# Tuning a minibinder against a TauD/TfdA family dioxygenase

The target, a TauD/TfdA family dioxygenase from Mycobacteriales, possibly a single domain of it: MVLRCIEATRPTSTQICSPSDDLKQALRRLTLLIRQESGRNAYLPAFVSSGPNTWKLRWDPRATPVGPDSARAAVEGAHPTGEVAWQPGRILILDNHRVMHRRPSVSAATGRALVRTFIIK

The starting 67-residue minibinder: QITFALTLVLDGPVTLTFTGPNLRRYVYEYRDGDDDDPYGERDGEWSNVEPDEDDESVTSDTITITV

Structure prediction before any mutation:
């Protein structure tokens, strides 16, 4: 995924979490329940591994996490491992299968405008 | 060709070229507080949501973006 900042009129950032081994273990215990527009439910694992170096995570705050409350709390409460301060023309390239990202909690609009490009497959 | 461990930060303008079989490019523009962007970053909530397969995309073996 490529994020490009067009506009940032106030201090703003993107926080990134690259999961620790403990956080990956928490993710392995969780399944995401996603209600599709068709009215059908989808159950997707929060962590998928096909080998020691071939893994991905899935976290969608619109989904309902199913599993131990302690595992859900560990993911929701994860500390950022990186942070990118935005300015116009700044670019963030990340592997969207291996990290989570968020906007920091703010009390007012930051005037941030980003273009998000996904290159998949 | 760029190889990265997980994350790379640059200041533009740059040209990025991606190569591979049947790559799909999805592009979304969003502003803070835009409720109509399902792929926008949420306030204080972790996410790594991927594009809907049915969203508008460009498919190619080589994708070049200028940012």
């Amino acid at each position: 995924m490529v994020l490009r900042c067009i506009e940032a009129t106030r201090p703003t950032s993107t926080q990134i979490c690259s999961p620790s081994d403990d956080l990956k273990q928490a993710l392995r215990r969780l399944t995401l329940l996603i209600r599709q527009e068709s009215g059908r439910n989808a159950y997707l694992p929060a962590f998928v591994s096909s080998g020691p170096n071939t893994w991905k995570l899935r976290w969608d705050p619109r989904a309902t996490p199913v599993g131990p409350d302690s595992a859900r709390a560990a993911v929701e409460g994860a500390h950022p491992t990186g942070e990118v301060a935005w300015q116009p023309g700044r670019i963030l390239i990340l592997d969207n299968h291996r990290v989570m990202h968020r906007r920091p909690s703010v009390s007012a609009a930051t005037g941030r405008a980003l273009v998000r490009t996904f290159i998949i497959k | 060709q760029i190889t990265f461990a997980l994350t790379l930060v640059l200041d533009g303008p740059v040209t990025l070229t991606f190569t591979g079989p049947n790559l799909r490019r999805y592009v979304y523009e969003y502003r803070d507080g835009d409720d109509d962007d399902p792929y926008g970053e949420r306030d204080g909530e972790w996410s790594n949501v991927e594009p809907d397969e049915d969203d508008e995309s460009v498919t190619s073996d080589t994708i070049t973006i200028t940012v």

The site centred on two target strands. The binder's first strand paired with the one carrying Ile91 and Ile93, and its third with the one running from Leu114 to Ile120. A long binder loop followed the target's His101 and Arg103 toward Pro61. All structures and effects on binding were computed, not measured. Each step applied a few swaps to the best design so far, the incumbent.

## 1. Leu6Asp/Phe18Val/Glu41Ile

These swaps left predicted binding about the same, and the starting design stayed. In an early loop, Asp6 kept its backbone bond to target Asp95 and traded packing on Arg98 for Val99 and a hydrogen bond to Ser18. Val18, on the second strand, still reached target Ile119. In the long loop, Ile41 gave up glutamate's hydrogen bonds and salt bridge to target Arg112, touching Pro61 instead. Gains and losses may have cancelled.

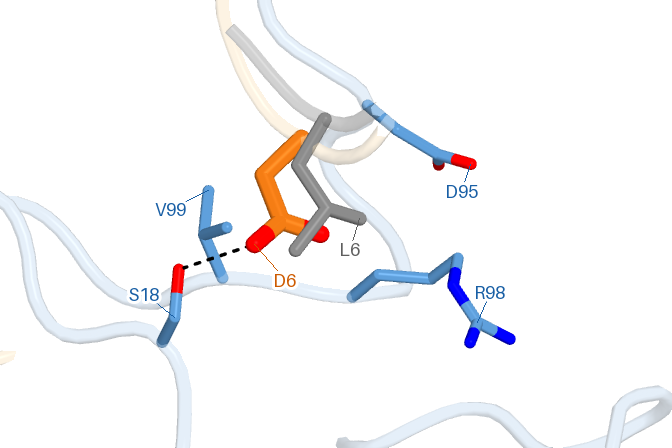
Leu6Asp beside target Ser18, Asp95, Arg98 and Val99, with the old side chain gray, the new one orange and target residues blue. Dashes in these pictures mark polar contacts in a single prediction; the description keeps to bonds found in a majority of the models.

## 2. Leu8Phe/Val9Ala

By the model, this variant was about as likely to bind as the incumbent, which was retained. On the first strand, Phe8 paired with and packed against target Ile93 just as leucine had. Ala9 still touched target Val84 but no longer Arg90. This stretch seemed to accept some variation in hydrophobic size.

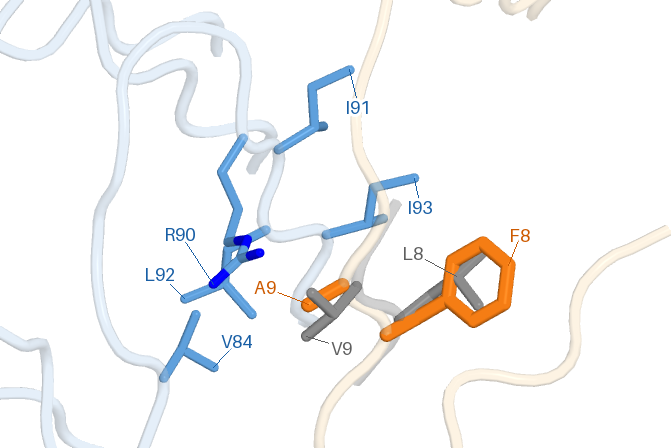
Leu8Phe and Val9Ala with target Val84 and Arg90 through Ile93.

## 3. Tyr28Phe/Tyr30Glu

The pair was predicted to improve binding and became the incumbent. Both positions lay on the third strand. Phe28 kept tyrosine's backbone pairing with target Arg116 and its packing on Phe118. Tyr30 had rested against target Leu114 and Arg116, whereas Glu30 held on to Leu114 and formed salt bridges with Arg112 and Arg116. An acid between arginines was the likelier source of the gain, though neither swap was tested alone.

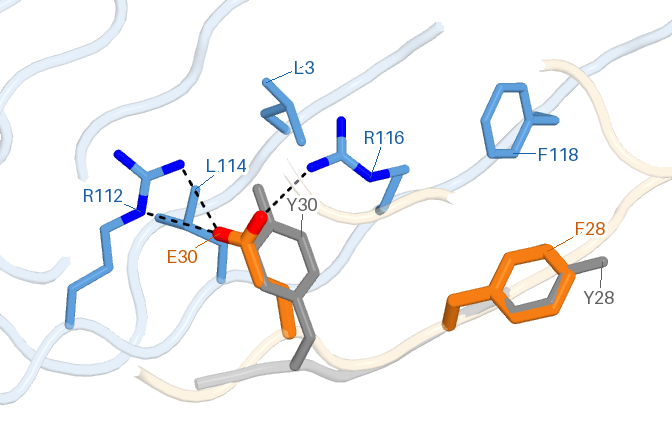
Tyr28Phe and Tyr30Glu with target Arg112, Leu114, Arg116 and Phe118.

## 4. Thr7Pro/Val49Met

These loop swaps made the design more likely to bind, by the model, and were carried forward. Thr7 had only grazed the target, while Pro7 settled against its Ile16. Val49 had packed on target Asp60, and the longer Met49 extended across Pro61 and Arg62 too. Either added surface could have helped, and proline may also have stiffened the approach to the first strand.

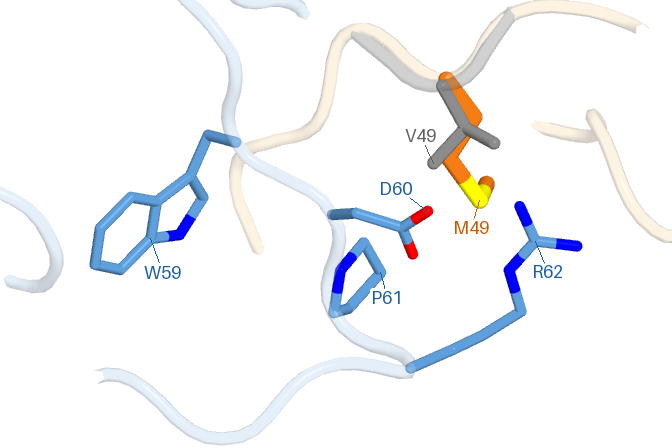
Val49Met with target Trp59, Asp60, Pro61 and Arg62.

## 5. Leu6Ala/Glu45Val

This combination was predicted to impair binding and was dropped. In the incumbent, Leu6 packed on target Ile93, but alanine made no lasting contact. Val45, in the long loop, gained a contact with target Pro61 where glutamate had hardly engaged. The lost contact at position 6 was a plausible cost, although step 1 suggested that leucine itself was not essential.

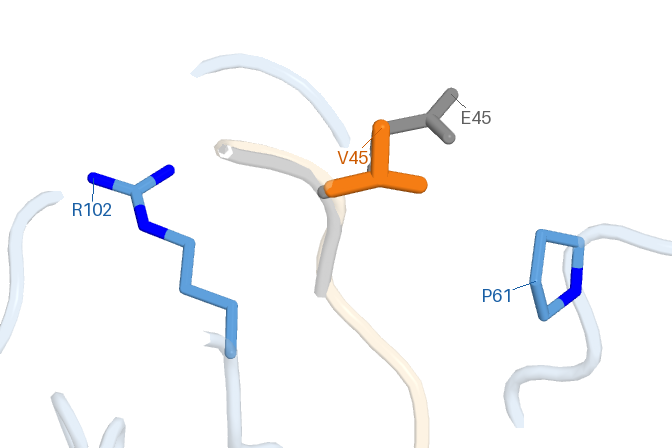
Glu45Val with target Pro61 and Arg102.

## 6. Glu30Asn/Met49Glu

The model made this variant less likely to bind, so the incumbent stood. Neutral Asn30 hydrogen-bonded to target Arg116 but could not reproduce glutamate's salt bridges. Glu49 gained a salt bridge to target Arg62, yet lost the packing on Pro61 and brought a negative charge close to Asp60. That mixed-charge patch probably suited an uncharged side chain better.

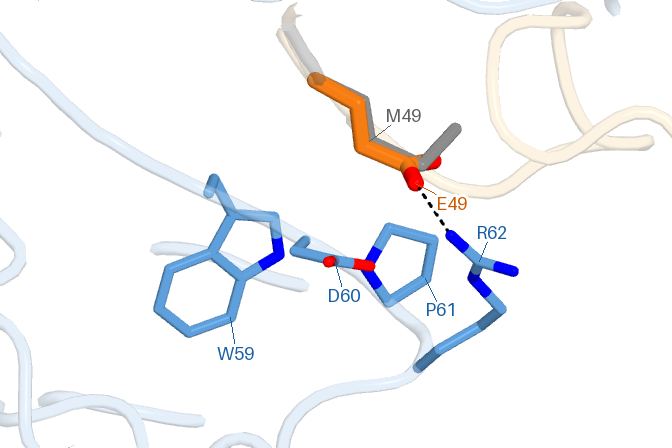
Met49Glu with target Trp59 through Arg62.

## 7. Pro7Met/Leu8Val/Glu30Arg

Together these were predicted to impair binding severely, and they were discarded. Met7 added target Leu92 to the Ile16 contact, while the shorter Val8 kept its backbone pairing but stopped packing on Ile93. Arg30 lost both the salt bridges and the backbone pairing with target Leu114. Placing a positive charge among the target's arginines was probably the main fault.

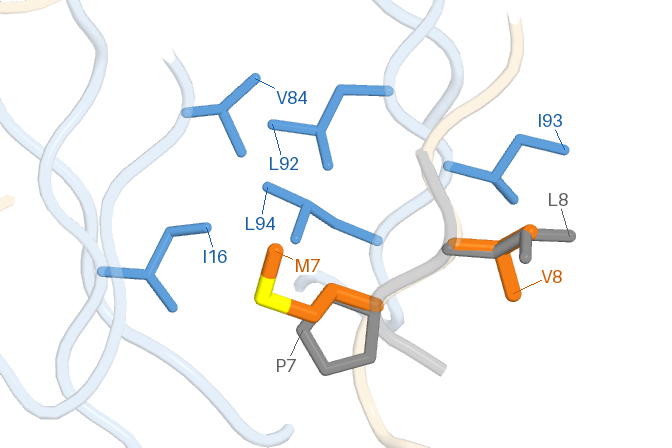
Pro7Met and Leu8Val with target Ile16, Val84, Leu92, Ile93 and Leu94.

## 8. Leu23Phe/Glu29Lys

The resulting design was less likely to bind, by the model, and was set aside. On the third strand, Phe23 packed on target Ile119 and Lys121 as leucine had, and position 29 hardly met the target with either charge. Nearby, binder Leu16 lost touch with target Val2, and binder Arg25 with Ile119, but the contacts offered no clear explanation.

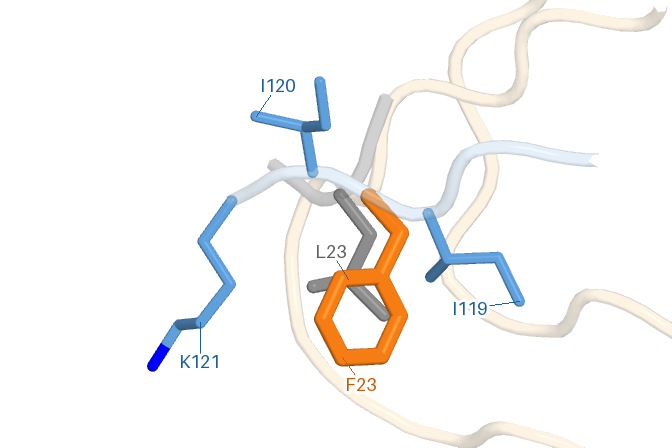
Leu23Phe with target Ile119, Ile120 and Lys121.

## 9. Glu29Leu/Gly44Asp/Ile65Leu

This trio was predicted to improve binding and gave the new incumbent. Leu29 only brushed the target, and Leu65, on the fifth strand, kept isoleucine's packing on target Val2 and Thr117. The clearest change was in the long loop. Asp44 retained glycine's backbone pairing with target Arg103, packed on Pro104 and Ser105, and hydrogen-bonded to the Ser105 backbone. That extra anchor may explain the gain, though it was not isolated.

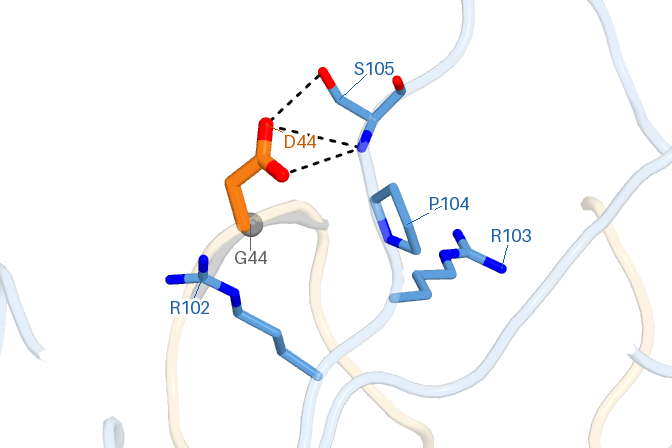
Gly44Asp with target Arg102, Arg103, Pro104 and Ser105.

## 10. Val27Trp/Glu30Ser/Pro51Leu

By the model, this variant was far less likely to bind, and it was rejected. Trp27 added third-strand packing on target Thr117. Ser30, like asparagine before it, offered target Arg116 a hydrogen bond in place of the salt bridges. In the long loop, Leu51 lost proline's seat on target Phe118 and Ile120. The loss of charge pairing and of hydrophobic cover could both have contributed.

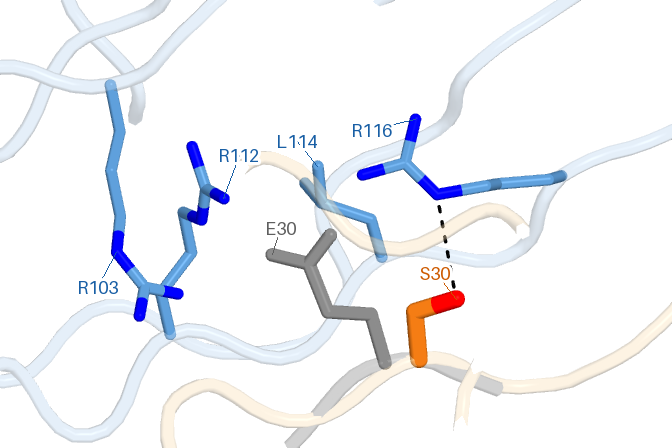
Glu30Ser with target Arg103, Arg112, Leu114 and Arg116.

## 11. Leu6Asn/Phe18Ile

These swaps were predicted to impair binding and were not kept. Leu6 had lain against target Ile93 and Leu94, whereas Asn6 found no stable partner. Ile18 kept target Ile119 but lost phenylalanine's reach to Val2. Aspartate and valine had been tolerated here in step 1, so polarity and size alone could not explain this. That was a different background, however, and Asp6 had made contacts of its own.

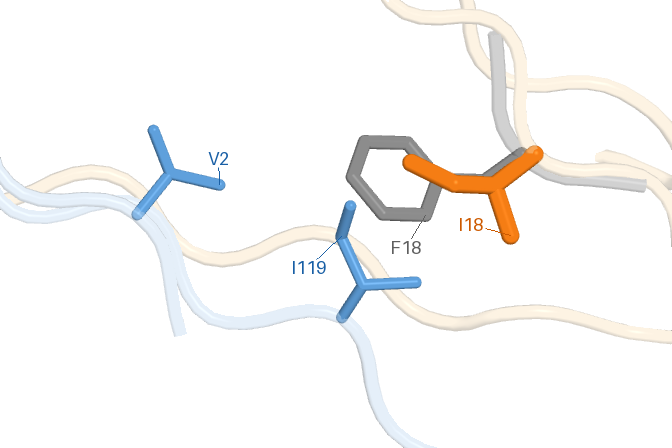
Phe18Ile with target Val2 and Ile119.

## 12. Phe18Trp/Leu65Lys

The variant came out less likely to bind, by the model, leaving the incumbent in place. Trp18 preserved the packing on target Val2 and Ile119. Lys65 exchanged leucine's packing on target Val2 and Thr117 for a hydrogen bond to Thr117. A charged group probably suited this largely nonpolar surface poorly, though the bulkier ring may have cost something too.

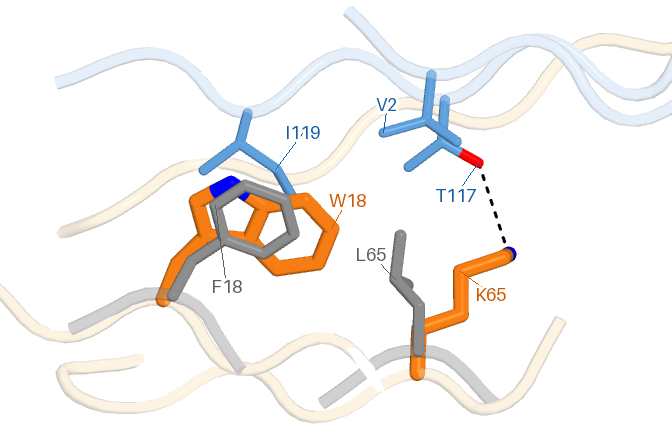
Phe18Trp and Leu65Lys with target Val2, Thr117 and Ile119.

## 13. Arg24Gln/Arg31Gln

Predicted binding was essentially unchanged, and the incumbent remained. Position 24 held target Ile120 through its backbone, which glutamine did equally well. Arg31 had only skimmed the target, and Gln31 packed on its Ala113. Neither of these third-strand positive charges appeared necessary.

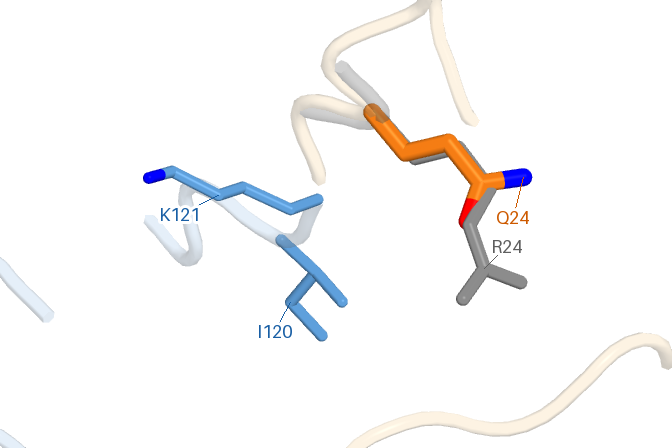
Arg24Gln with target Ile120 and Lys121.

## 14. Leu23Met/Arg25Leu/Asn48Thr

This set was predicted to impair binding and went no further. Met23 lost target Lys121, and Leu25 scarcely reached Thr117 and Ile119, where arginine had packed. In the long loop, the Asn48 side chain had hydrogen-bonded to the backbones of target Leu57, Trp59, Asn96 and Val99. Thr48 kept only Trp59 from that network. An amide, with separate donor and acceptor groups, probably fitted better, but all three swaps shed contacts.

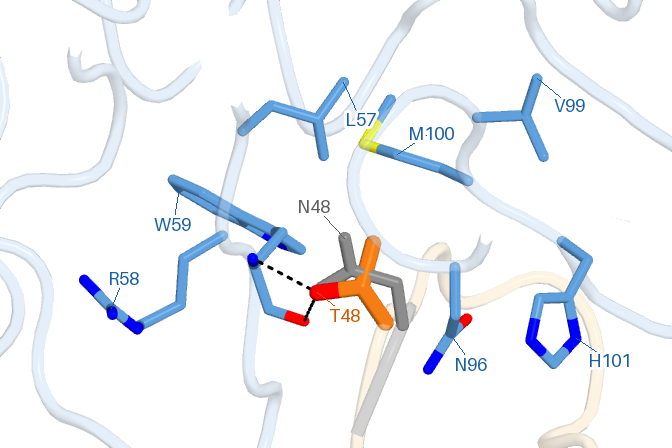
Asn48Thr with target Leu57, Arg58, Trp59, Asn96, Val99, Met100 and His101.

## 15. Phe28Leu/Arg31Val

The model judged this design far less likely to bind, and it was discarded. Leu28 kept the backbone pairing with target Arg116 but no longer packed on Phe118, and binder Asp37 lost its salt bridge to Arg116. Val31 was as peripheral as the arginine it replaced. Since both tyrosine and phenylalanine had reached Phe118, the missing ring at 28 was the stronger suspect.

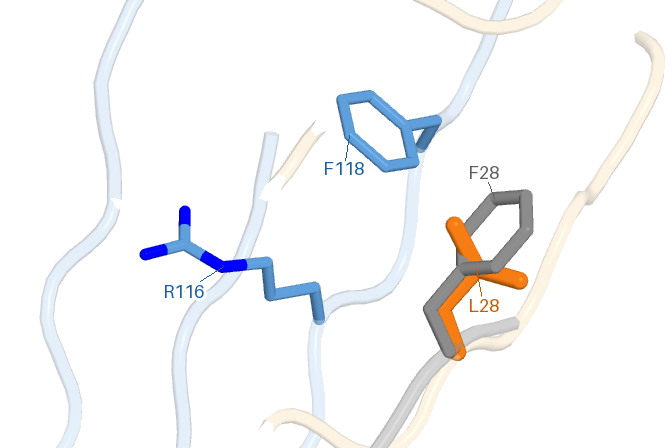
Phe28Leu with target Arg116 and Phe118.

## 16. Arg24Met/Leu29Met/Trp46Met

These swaps made no appreciable difference to predicted binding and were not adopted. Met24 and Met29 added packing on target Ile120 and Val115, respectively. In the long loop, Trp46 had filled a broad pocket and hydrogen-bonded to the backbone of target Ala78. Met46 lost Ala78 and Ile16 but still met Gln15, Cys17, Pro80 and Met100 through Arg102. Either methionine filled the pocket adequately or the strand contacts compensated.

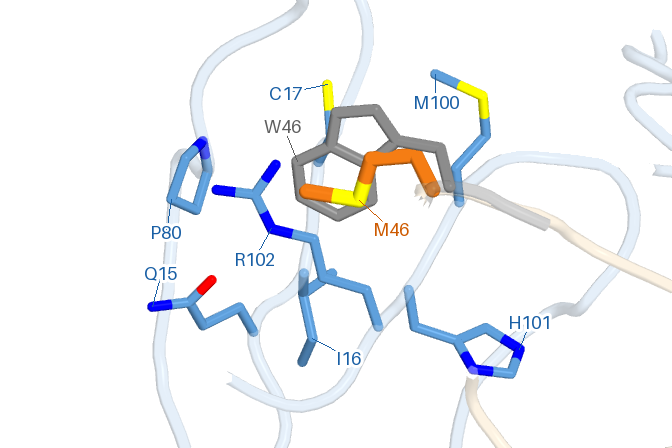
Trp46Met with target Gln15, Ile16, Cys17, Pro80, Met100, His101 and Arg102.

## 17. Tyr26Ile/Asp44Val

The pair was predicted to impair binding greatly, so the incumbent was kept. On the third strand, Ile26 retained its backbone pairing and its contact with target Ile120, but lost tyrosine's packing on Phe118. Val44 merely leaned on target Arg103, without the hydrogen bonds to Arg103 and Ser105. Binder Glu30 also lost its salt bridge to target Arg112, suggesting that the disturbance had spread.

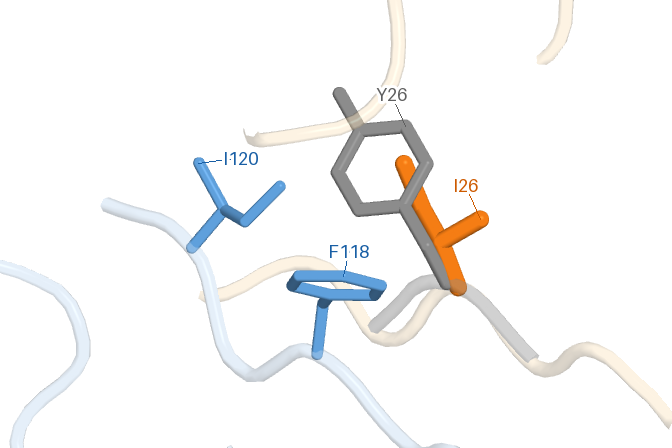
Tyr26Ile with target Phe118 and Ile120.

## 18. Val9Tyr/Gly12Tyr/Tyr26Leu

This variant was much less likely to bind, by the model, and was rejected. Tyr9 added target Leu92 to valine's contacts, but Tyr12 lost the backbone bond that glycine had made to target Gly89, perhaps because that loop needed glycine's flexibility. Leu26, like isoleucine, touched target Ile120 without packing on Phe118. The repeated loss pointed toward an aromatic ring at 26, though neither replacement came alone.

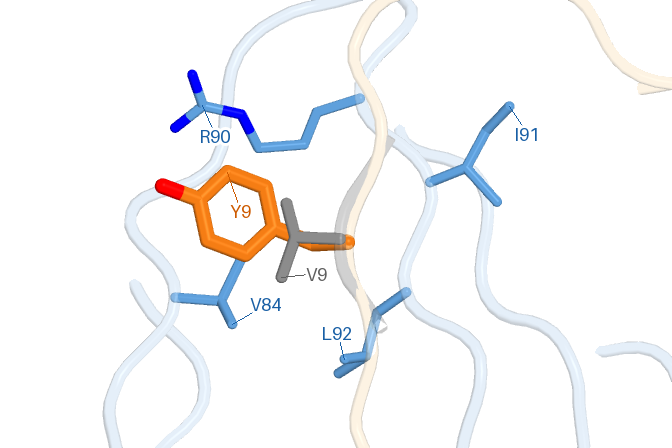
Val9Tyr with target Val84, Arg90, Ile91 and Leu92.

## 19. Leu8Gln/Val9His/Leu29Thr

These swaps were predicted to impair binding and were dropped. Leu8 had paired with and packed on target Ile93, and Val9 had rested on Val84 and Arg90. Neither Gln8 nor His9 made any persistent contact, while Thr29 stayed marginal like leucine. Polar side chains apparently let this part of the first strand lift off its hydrophobic bed.

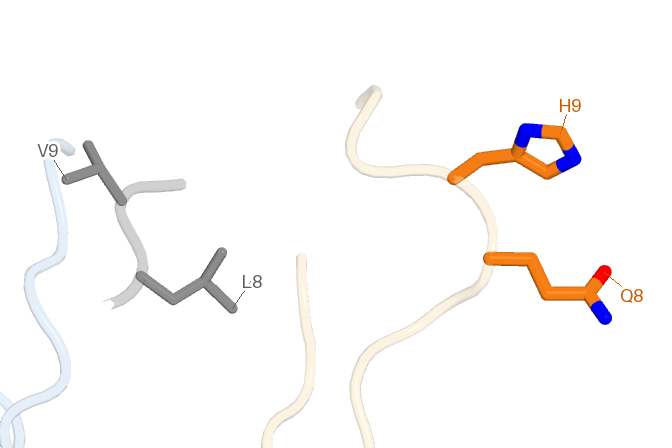
Leu8Gln and Val9His, with the old binder laid onto the new pose and no target residue near enough to be drawn.

## The best design and what the target wants

The best design was the incumbent from step 9: QITFALPLVLDGPVTLTFTGPNLRRYVFLERDGDDDDPYGERDDEWSNMEPDEDDESVTSDTITLTV

It carried Thr7Pro/Tyr28Phe/Glu29Leu/Tyr30Glu/Gly44Asp/Val49Met/Ile65Leu. By the model, it was far more likely to bind than the starting design, and its interface was predicted with confidence.

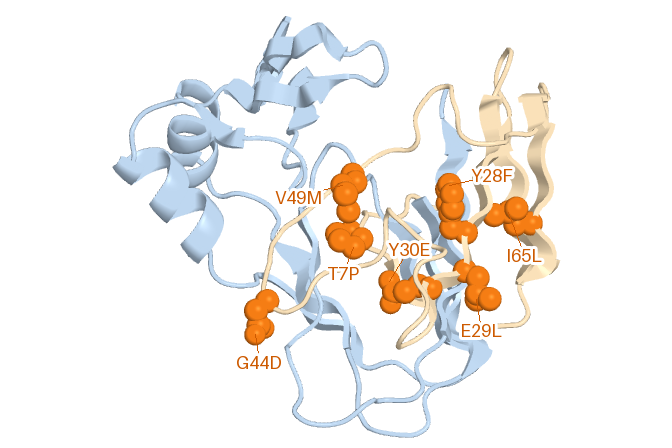
The final complex, with the target pale blue, the binder pale orange and side chains that differ from the start as orange spheres.

Because swaps always came in groups, each positional preference is an inference. On the third strand, the predictions favored glutamate at binder position 30, between target Arg112 and Arg116, and aromatic rings at 26 and 28 against target Phe118. Pro51 covered the same aromatic patch. Positions 24 and 31 accepted glutamine.

Around the first strand, they favored hydrophobic side chains: leucine or phenylalanine at 8 against target Ile93, a small residue at 9 and, more tentatively, leucine at 6 and proline at 7. Glycine at 12 preserved the backbone bond to target Gly89, and leucine or isoleucine at 65 covered target Val2.

In the long loop, they favored Asp44 and Asn48 for hydrogen bonds to the target backbone, a large hydrophobic side chain at 46, and the long, uncharged Met49 across target Asp60 to Arg62. The changes to avoid, by these predictions, were a neutral or positive residue at 30, aliphatic replacements at 26 or 28, polar residues at 8 and 9 together, and lysine at 65.